The starting design was a 63-residue minibinder that laid two helices against a surface made mostly of loops on its target, an amniote peptide-methionine (R)-S-oxide reductase.

Target sequence: NTGSLTKCEPSLAKSDWQRKLTPEQFYVTREKGTELPFSGIYLNTKEAGMYHCVCCDSPLFSSEKKYCSGTGWPSFSEAHGTSGSDESNTGILRRLDTSLGLARTEVVCKQAHLGHVFPDGPGPTGQRFCINSVALKFKPSKH

Starting binder: MSREEVEEAFKEMFAYLEYMLAFIQIAEYRGEISSQEAGLMLARVAALMKLLERAREEFRRRQ

Predicted starting complex, target first:
Amino acid sequence: NTGSLTKCEPSLAKSDWQRKLTPEQFYVTREKGTELPFSGIYLNTKEAGMYHCVCCDSPLFSSEKKYCSGTGWPSFSEAHGTSGSDESNTGILRRLDTSLGLARTEVVCKQAHLGHVFPDGPGPTGQRFCINSVALKFKPSKH
Amino acid sequence: MSREEVEEAFKEMFAYLEYMLAFIQIAEYRGEISSQEAGLMLARVAALMKLLERAREEFRRRQ
């Protein structure tokens, strides 16, 4: 139901995802749900490291690009691996999302819905990747 | 109000509407409201978001 159709990878059956993921992880990543605002454990995290997909373990966002947007969800200014405007070496894809009758840009990885990206972000990118904590697994930096 | 203050107000209003979307969708997923009820509520929030987008575009055009 929720994978990327343009960079298709073999995926587990729905029942396998339901066994691997918590109900909330499944709701967000496989059913395109949105976690409740202010509920995510990574909303205010400042620790250095890398945010990976809970479904496929791809690195998606660096803590260095995380910022406080004043919203109820974790926000990033660009995906890990972005070079200028080129996202081809990142773990994310963008998709037009007209569900709800609104035109939004969905952000996915190969196995998961992650959130949306908006043009109201800071700095030179101008982008705000609004990402569900539940879709992410944080790995701290080490020497 | 300054331009920056008006922009921040729009950002805040959009955030509240996004909160309403998230609350409605999870209530439906949990079976606390029917899909028909959720659909009506989501359509109303989406309509408000469209109007707010238009208001923000008009504000920016006049700057």

All structures and changes in binding described here were computed, and none was checked by experiment.

Helix 1 supplied most of the interface. In its middle, binder residues Y19, A22 and F23 covered a patch formed by target T34, L36, P37, F38 and W73, while binder E18 made a salt bridge with target R104. Farther along, binder I26 and Y29 reached target Y27. Helix 2 rested against the target loop running from L100 to L102. This design was the first template, meaning the best design so far, on which each step was built and judged.

The first step was Y19W, at a tyrosine that lay against target P37, F38 and W73. The predicted effect was neutral, and the template was kept. Tryptophan retained those neighbors and reached target T71, forming a hydrogen bond to its backbone. The site apparently accommodated a larger ring without profiting from it.

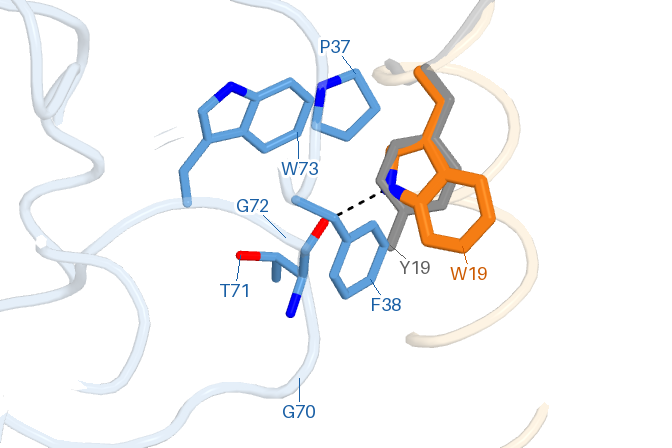
Y19W beside target P37, F38, T71 and W73, with the old side chain in gray, the new one in orange and target residues in blue. In every panel, a dashed line is a polar contact in that particular model; the text goes by what most predictions agree on, which may be fewer bonds.

Y19T+A22Q changed the same tyrosine together with the alanine that touched target T34. The pair was predicted to diminish binding greatly and was discarded. No reliable bound arrangement emerged. Threonine may have been too short, or glutamine too large for the alanine's space, but their effects could not be separated.

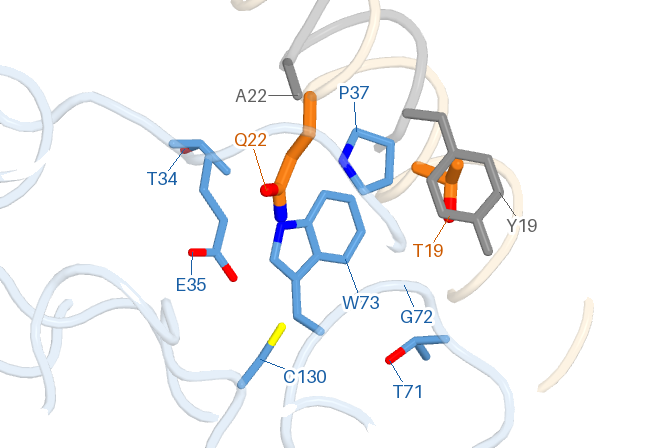
Y19T+A22Q near target T34, P37, T71 and W73.

Next, F23M replaced the phenylalanine resting on target L36 and P37. The predicted effect was strongly negative, so F23 stayed. The variant could not be placed with confidence; perhaps a flexible methionine was a poor substitute for a flat ring on this nonpolar ridge.

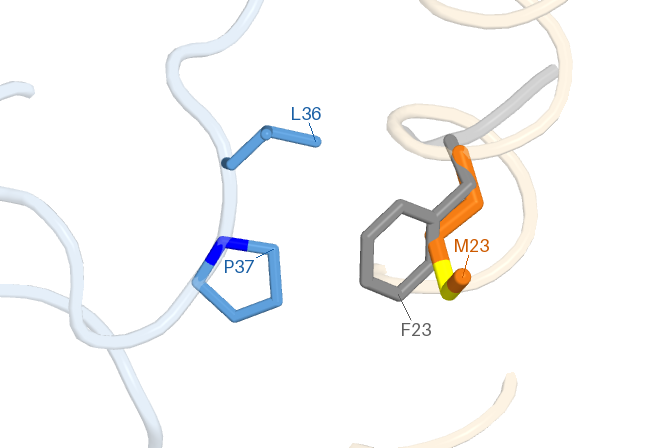
F23M overlaid on the template's pose, with target L36 and P37.

L21D put an aspartate in place of a leucine that contacted target L100. It was predicted to diminish binding and was not kept. The aspartate still touched L100, but holding a charge against a hydrocarbon side chain probably cost favorable interactions with water and returned little.

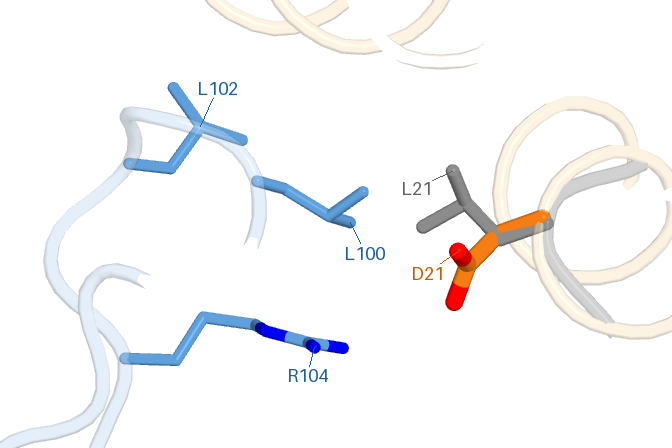
L21D facing target L100, L102 and R104.

Y19Q returned to the tyrosine over target P37, F38 and W73. Its predicted effect was positive, and the variant became the template. Glutamine stayed against P37 and W73 and hydrogen-bonded to the backbone of target T71. Elsewhere, binder A15, A22 and I26 gained contacts with target T71, W73 and E35, respectively. Tryptophan had also bonded to that backbone without benefit, so the advantage may have come from a slimmer side chain that made the bond while letting the helix settle closer.

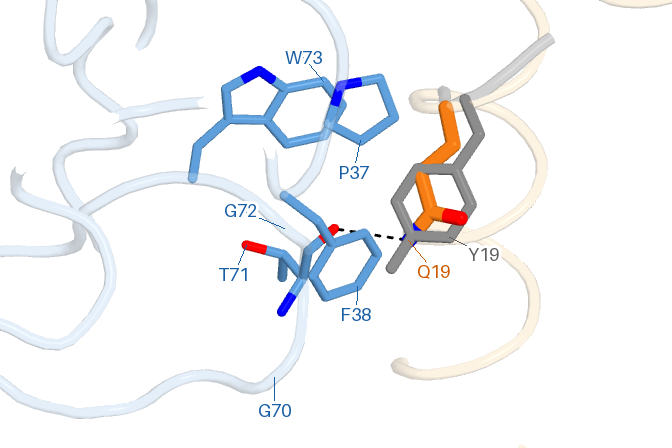
Y19Q among target P37, F38, T71 and W73.

On helix 2, L42I exchanged a leucine touching target L100 for its isomer. Predicted binding was essentially unchanged, and the leucine remained. Isoleucine met the same target residue, suggesting that either shape served at this size.

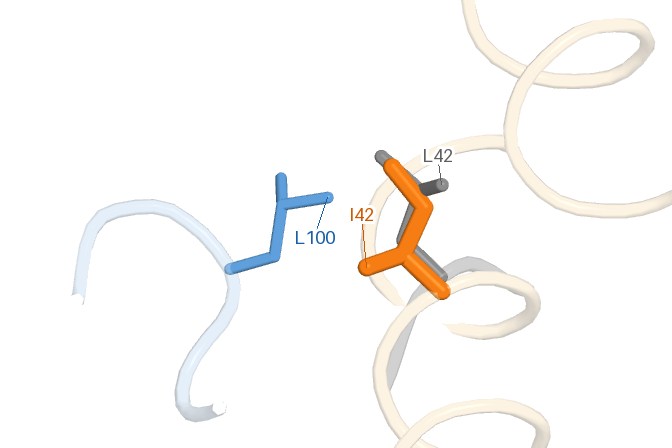
L42I next to target L100.

Y29W altered a tyrosine near the end of helix 1 that leaned on target Y27 and, in this template, hydrogen-bonded to target E31. The mutation was predicted to boost binding and was carried forward. Tryptophan gave up the bond and spread across P23, E24 and Y27 on a target helix, while binder I26 lost touch with target E35. The broader ring likely covered enough surface to outweigh those losses.

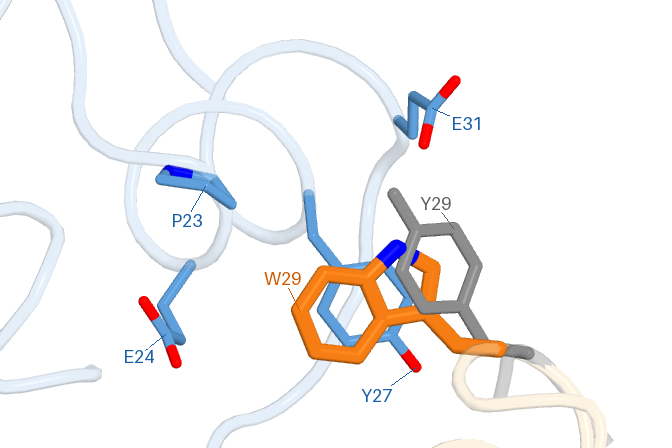
Y29W with target P23, E24, Y27 and E31.

E12Q+A15I combined a mutation at a glutamate lacking any lasting target contact with one at the alanine beside target T71. The predicted effect was neutral, leaving the template as it was. Q12 found no steady partner, and I15 simply took over the contact with T71.

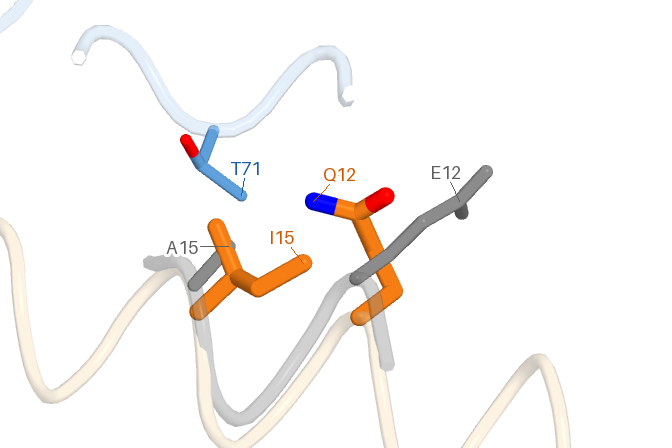
E12Q+A15I, shown with target T71.

In A22N+R30M, the alanine had been tucked against target T34 and W73, whereas the arginine had only grazed target L36. A large negative effect was predicted, and both mutations were dropped. The model offered no dependable complex. Crowding at position 22 would fit both this result and Y19T+A22Q, although that position was never mutated alone.

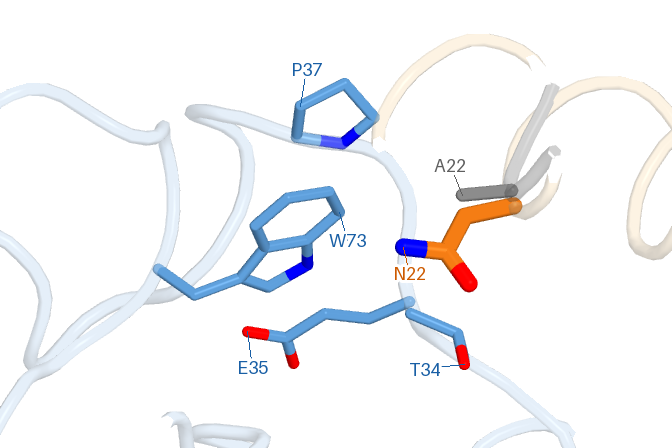
A22N superimposed on the template's pose, near target T34, P37 and W73.

E18W+Q25V replaced a glutamate lying against target W73 and F118 and a glutamine that brushed target Y27, T34 and L100. Together they were predicted to diminish binding sharply, and the template stood. The bound position was uncertain. Tryptophan might have been too bulky, and valine is less suited to a helix than glutamine, so either could have contributed.

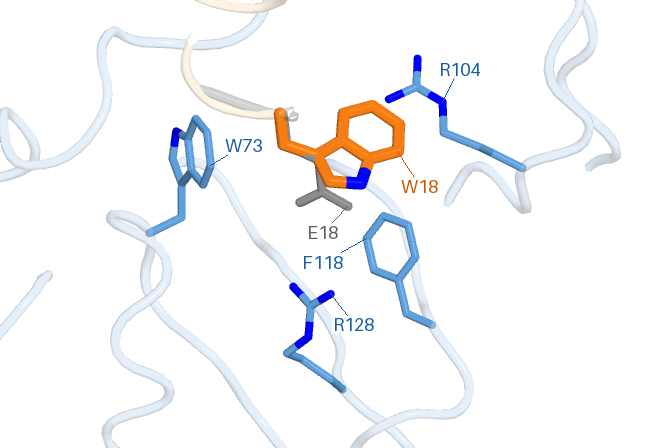
E18W laid onto the template's pose, with target W73, R104, F118 and R128.

F23R introduced a charged side chain where the phenylalanine now touched target L36. The predicted effect was strongly negative, and the variant was set aside. As with methionine, no convincing pose was found, suggesting that this template depended on the aromatic ring near L36.

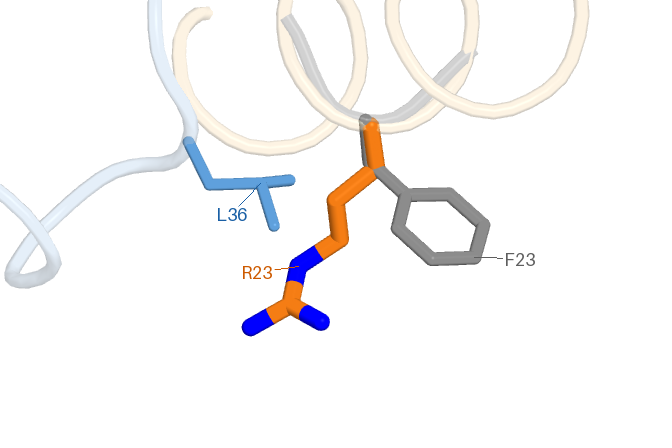
F23R placed on the template's pose beside target L36.

A15I was then made alone, at the alanine adjoining target T71. It left predicted binding about the same and was not adopted. Isoleucine kept that contact, and binder K50 gained one with target G101. Position 15 seemed to have room for bulk but little use for it.

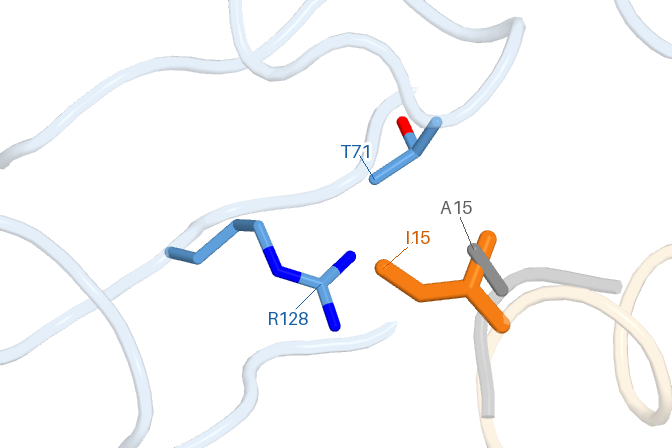
A15I near target T71 and R128.

E53T changed a helix 2 glutamate that had no persistent partner on the target. The predicted effect was neutral, so E53 was retained. Threonine also stayed out of the interface, which probably explained the indifference.

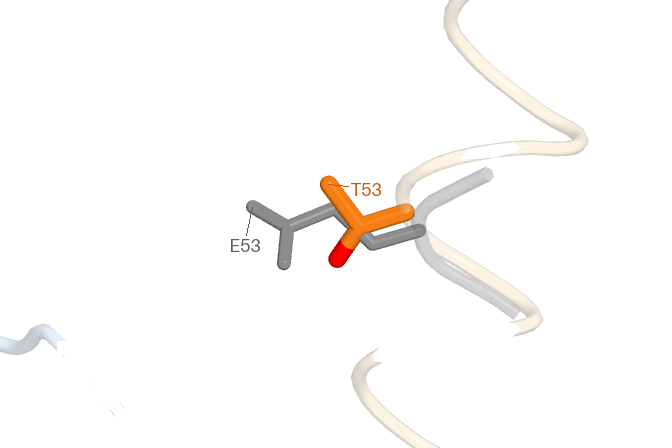
E53T, with no target residue close enough to be drawn.

E18A shortened the glutamate that sat against target W73 and F118. This was predicted to diminish binding severely and was rejected. No trustworthy pose remained to inspect, but the single mutation showed that position 18 mattered in the model. Alanine probably lacked both the reach to meet those rings and the charge to complement target R104, the glutamate's salt-bridge partner in the starting design.

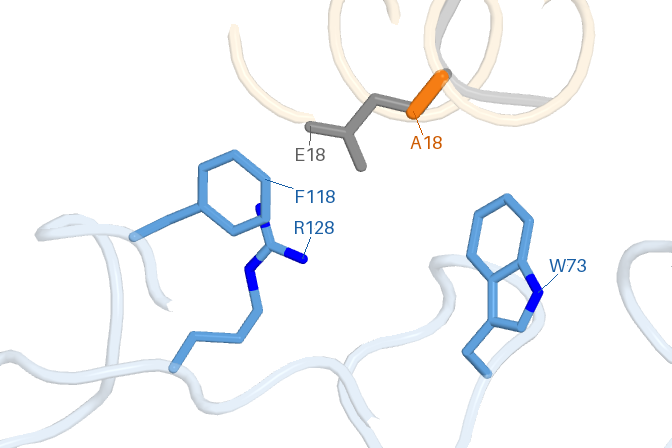
E18A overlaid on the template's pose, with target W73, F118 and R128.

F23R+I26Y changed residues one helical turn apart: the phenylalanine on target L36 and the isoleucine on target Y27 and L36. The predicted effect was positive, and both entered the template. R23 lay against target P37, while Y26 kept the isoleucine's partners and extended to target E24.

F23R alone had been strongly unfavorable on the same template, so adding I26Y reversed its outcome. Plausibly the tyrosine supplied the aromatic cover that target L36 had lost, leaving arginine free to rest its hydrocarbon stem on the proline. Whether I26Y would have helped without the arginine was not tested.

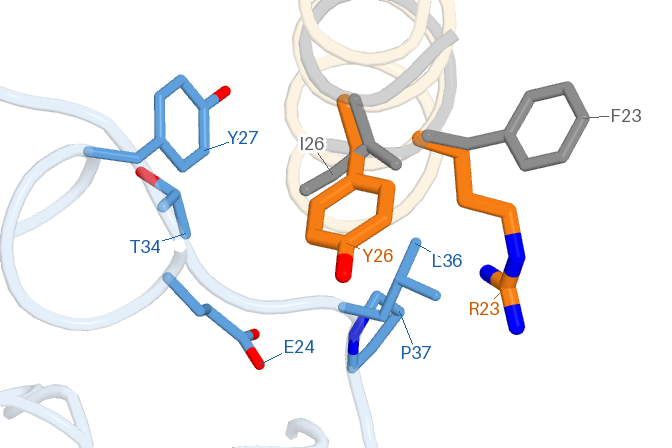
F23R+I26Y against target E24, Y27, L36 and P37.

Y26R then replaced that tyrosine, which spanned target E24, Y27 and L36. The predicted effect was large and negative, and Y26 stayed. The binder could no longer be positioned reliably. Neither position 23 nor 26 now held a ring, consistent with the idea that this patch needed one.

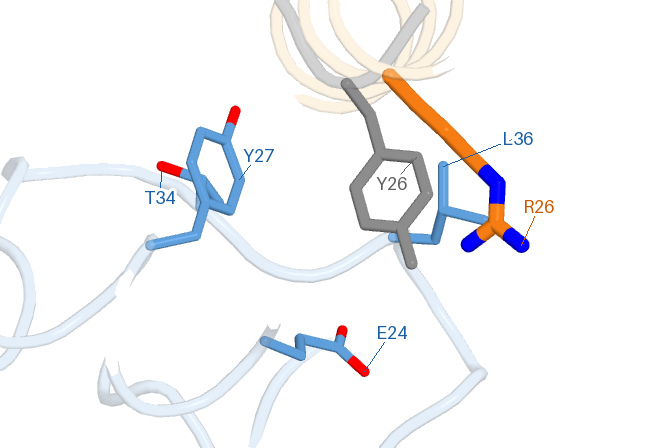
Y26R superimposed on the template's pose, near target E24, Y27 and L36.

E18P+A46L involved both helices. The glutamate touched target W73 and paired with target R104, and the alanine met target L102. The combination was predicted to diminish binding greatly and was abandoned. It gave no credible pose. Proline removed the charge and probably distorted helix 1, though crowding by the leucine could not be excluded.

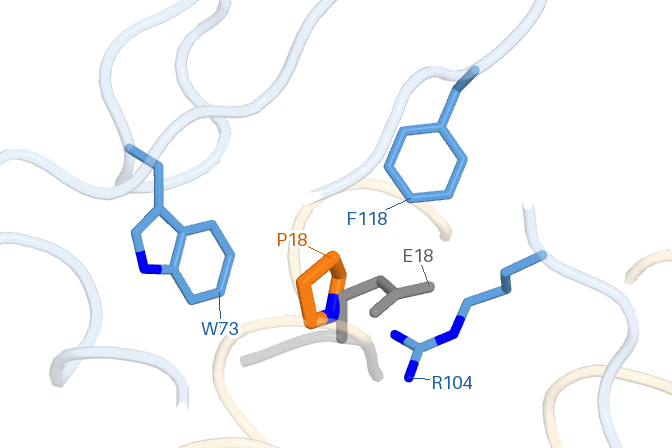
E18P laid onto the template's pose, with target W73, R104 and F118.

L42F enlarged a leucine that by now only skimmed target L100. Its predicted effect was strongly negative, and the template was unchanged. The modelled binder shifted, bringing F42 onto target P37, F38, T71 and W73, the patch that binder Q19 had occupied. Binder E18 lost its salt bridge to target R104, and binder Y26 parted from target E24. The new ring may have favored a competing orientation at the expense of the established interface.

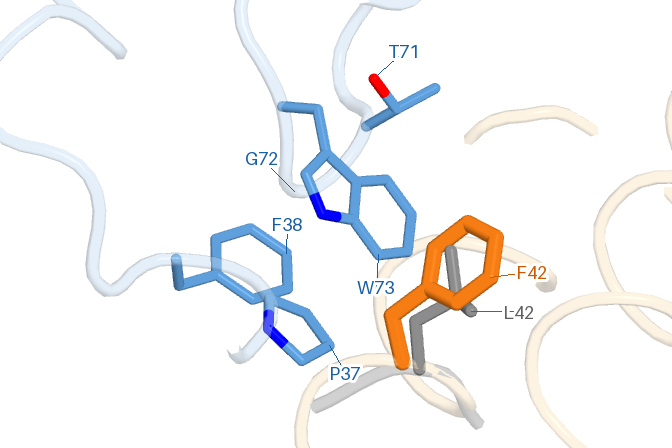
L42F with target P37, F38, T71 and W73, the previous binder overlaid on the variant's pose.

The best design overall carried Y19Q+F23R+I26Y+Y29W. Its interface was modelled with confidence, and the predicted effect relative to the start was strongly positive.

Final binder: MSREEVEEAFKEMFAYLEQMLARIQYAEWRGEISSQEAGLMLARVAALMKLLERAREEFRRRQ

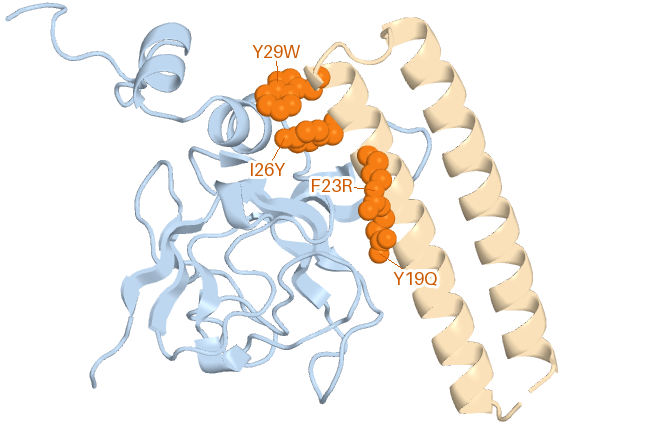
The final complex, with the target in pale blue, the binder in pale orange and the side chains of Y19Q+F23R+I26Y+Y29W as orange spheres.

For this target, the predictions favored an interface carried by helix 1. At its center, they preferred glutamate at binder position 18, beside target W73 and R104, and glutamine at 19, reaching the backbone of target T71. Alanine at 22 fitted against target T34 and W73, although the case for keeping it small rested on paired mutations. Toward the helix's end they favored aromatic surface: tryptophan at 29 over target P23, E24 and Y27, and a ring beside target L36, best supplied by tyrosine at 26 in company with arginine at 23.

Along the target's L100 to L102 loop, leucine was preferred to aspartate at binder position 21, and leucine or isoleucine to phenylalanine at 42. Binder positions 12, 15 and 53 tolerated the mutations tried without gain. Above all, the predictions argued against removing the glutamate at 18, leaving both 23 and 26 without a ring, or adding a bulky aromatic at 42.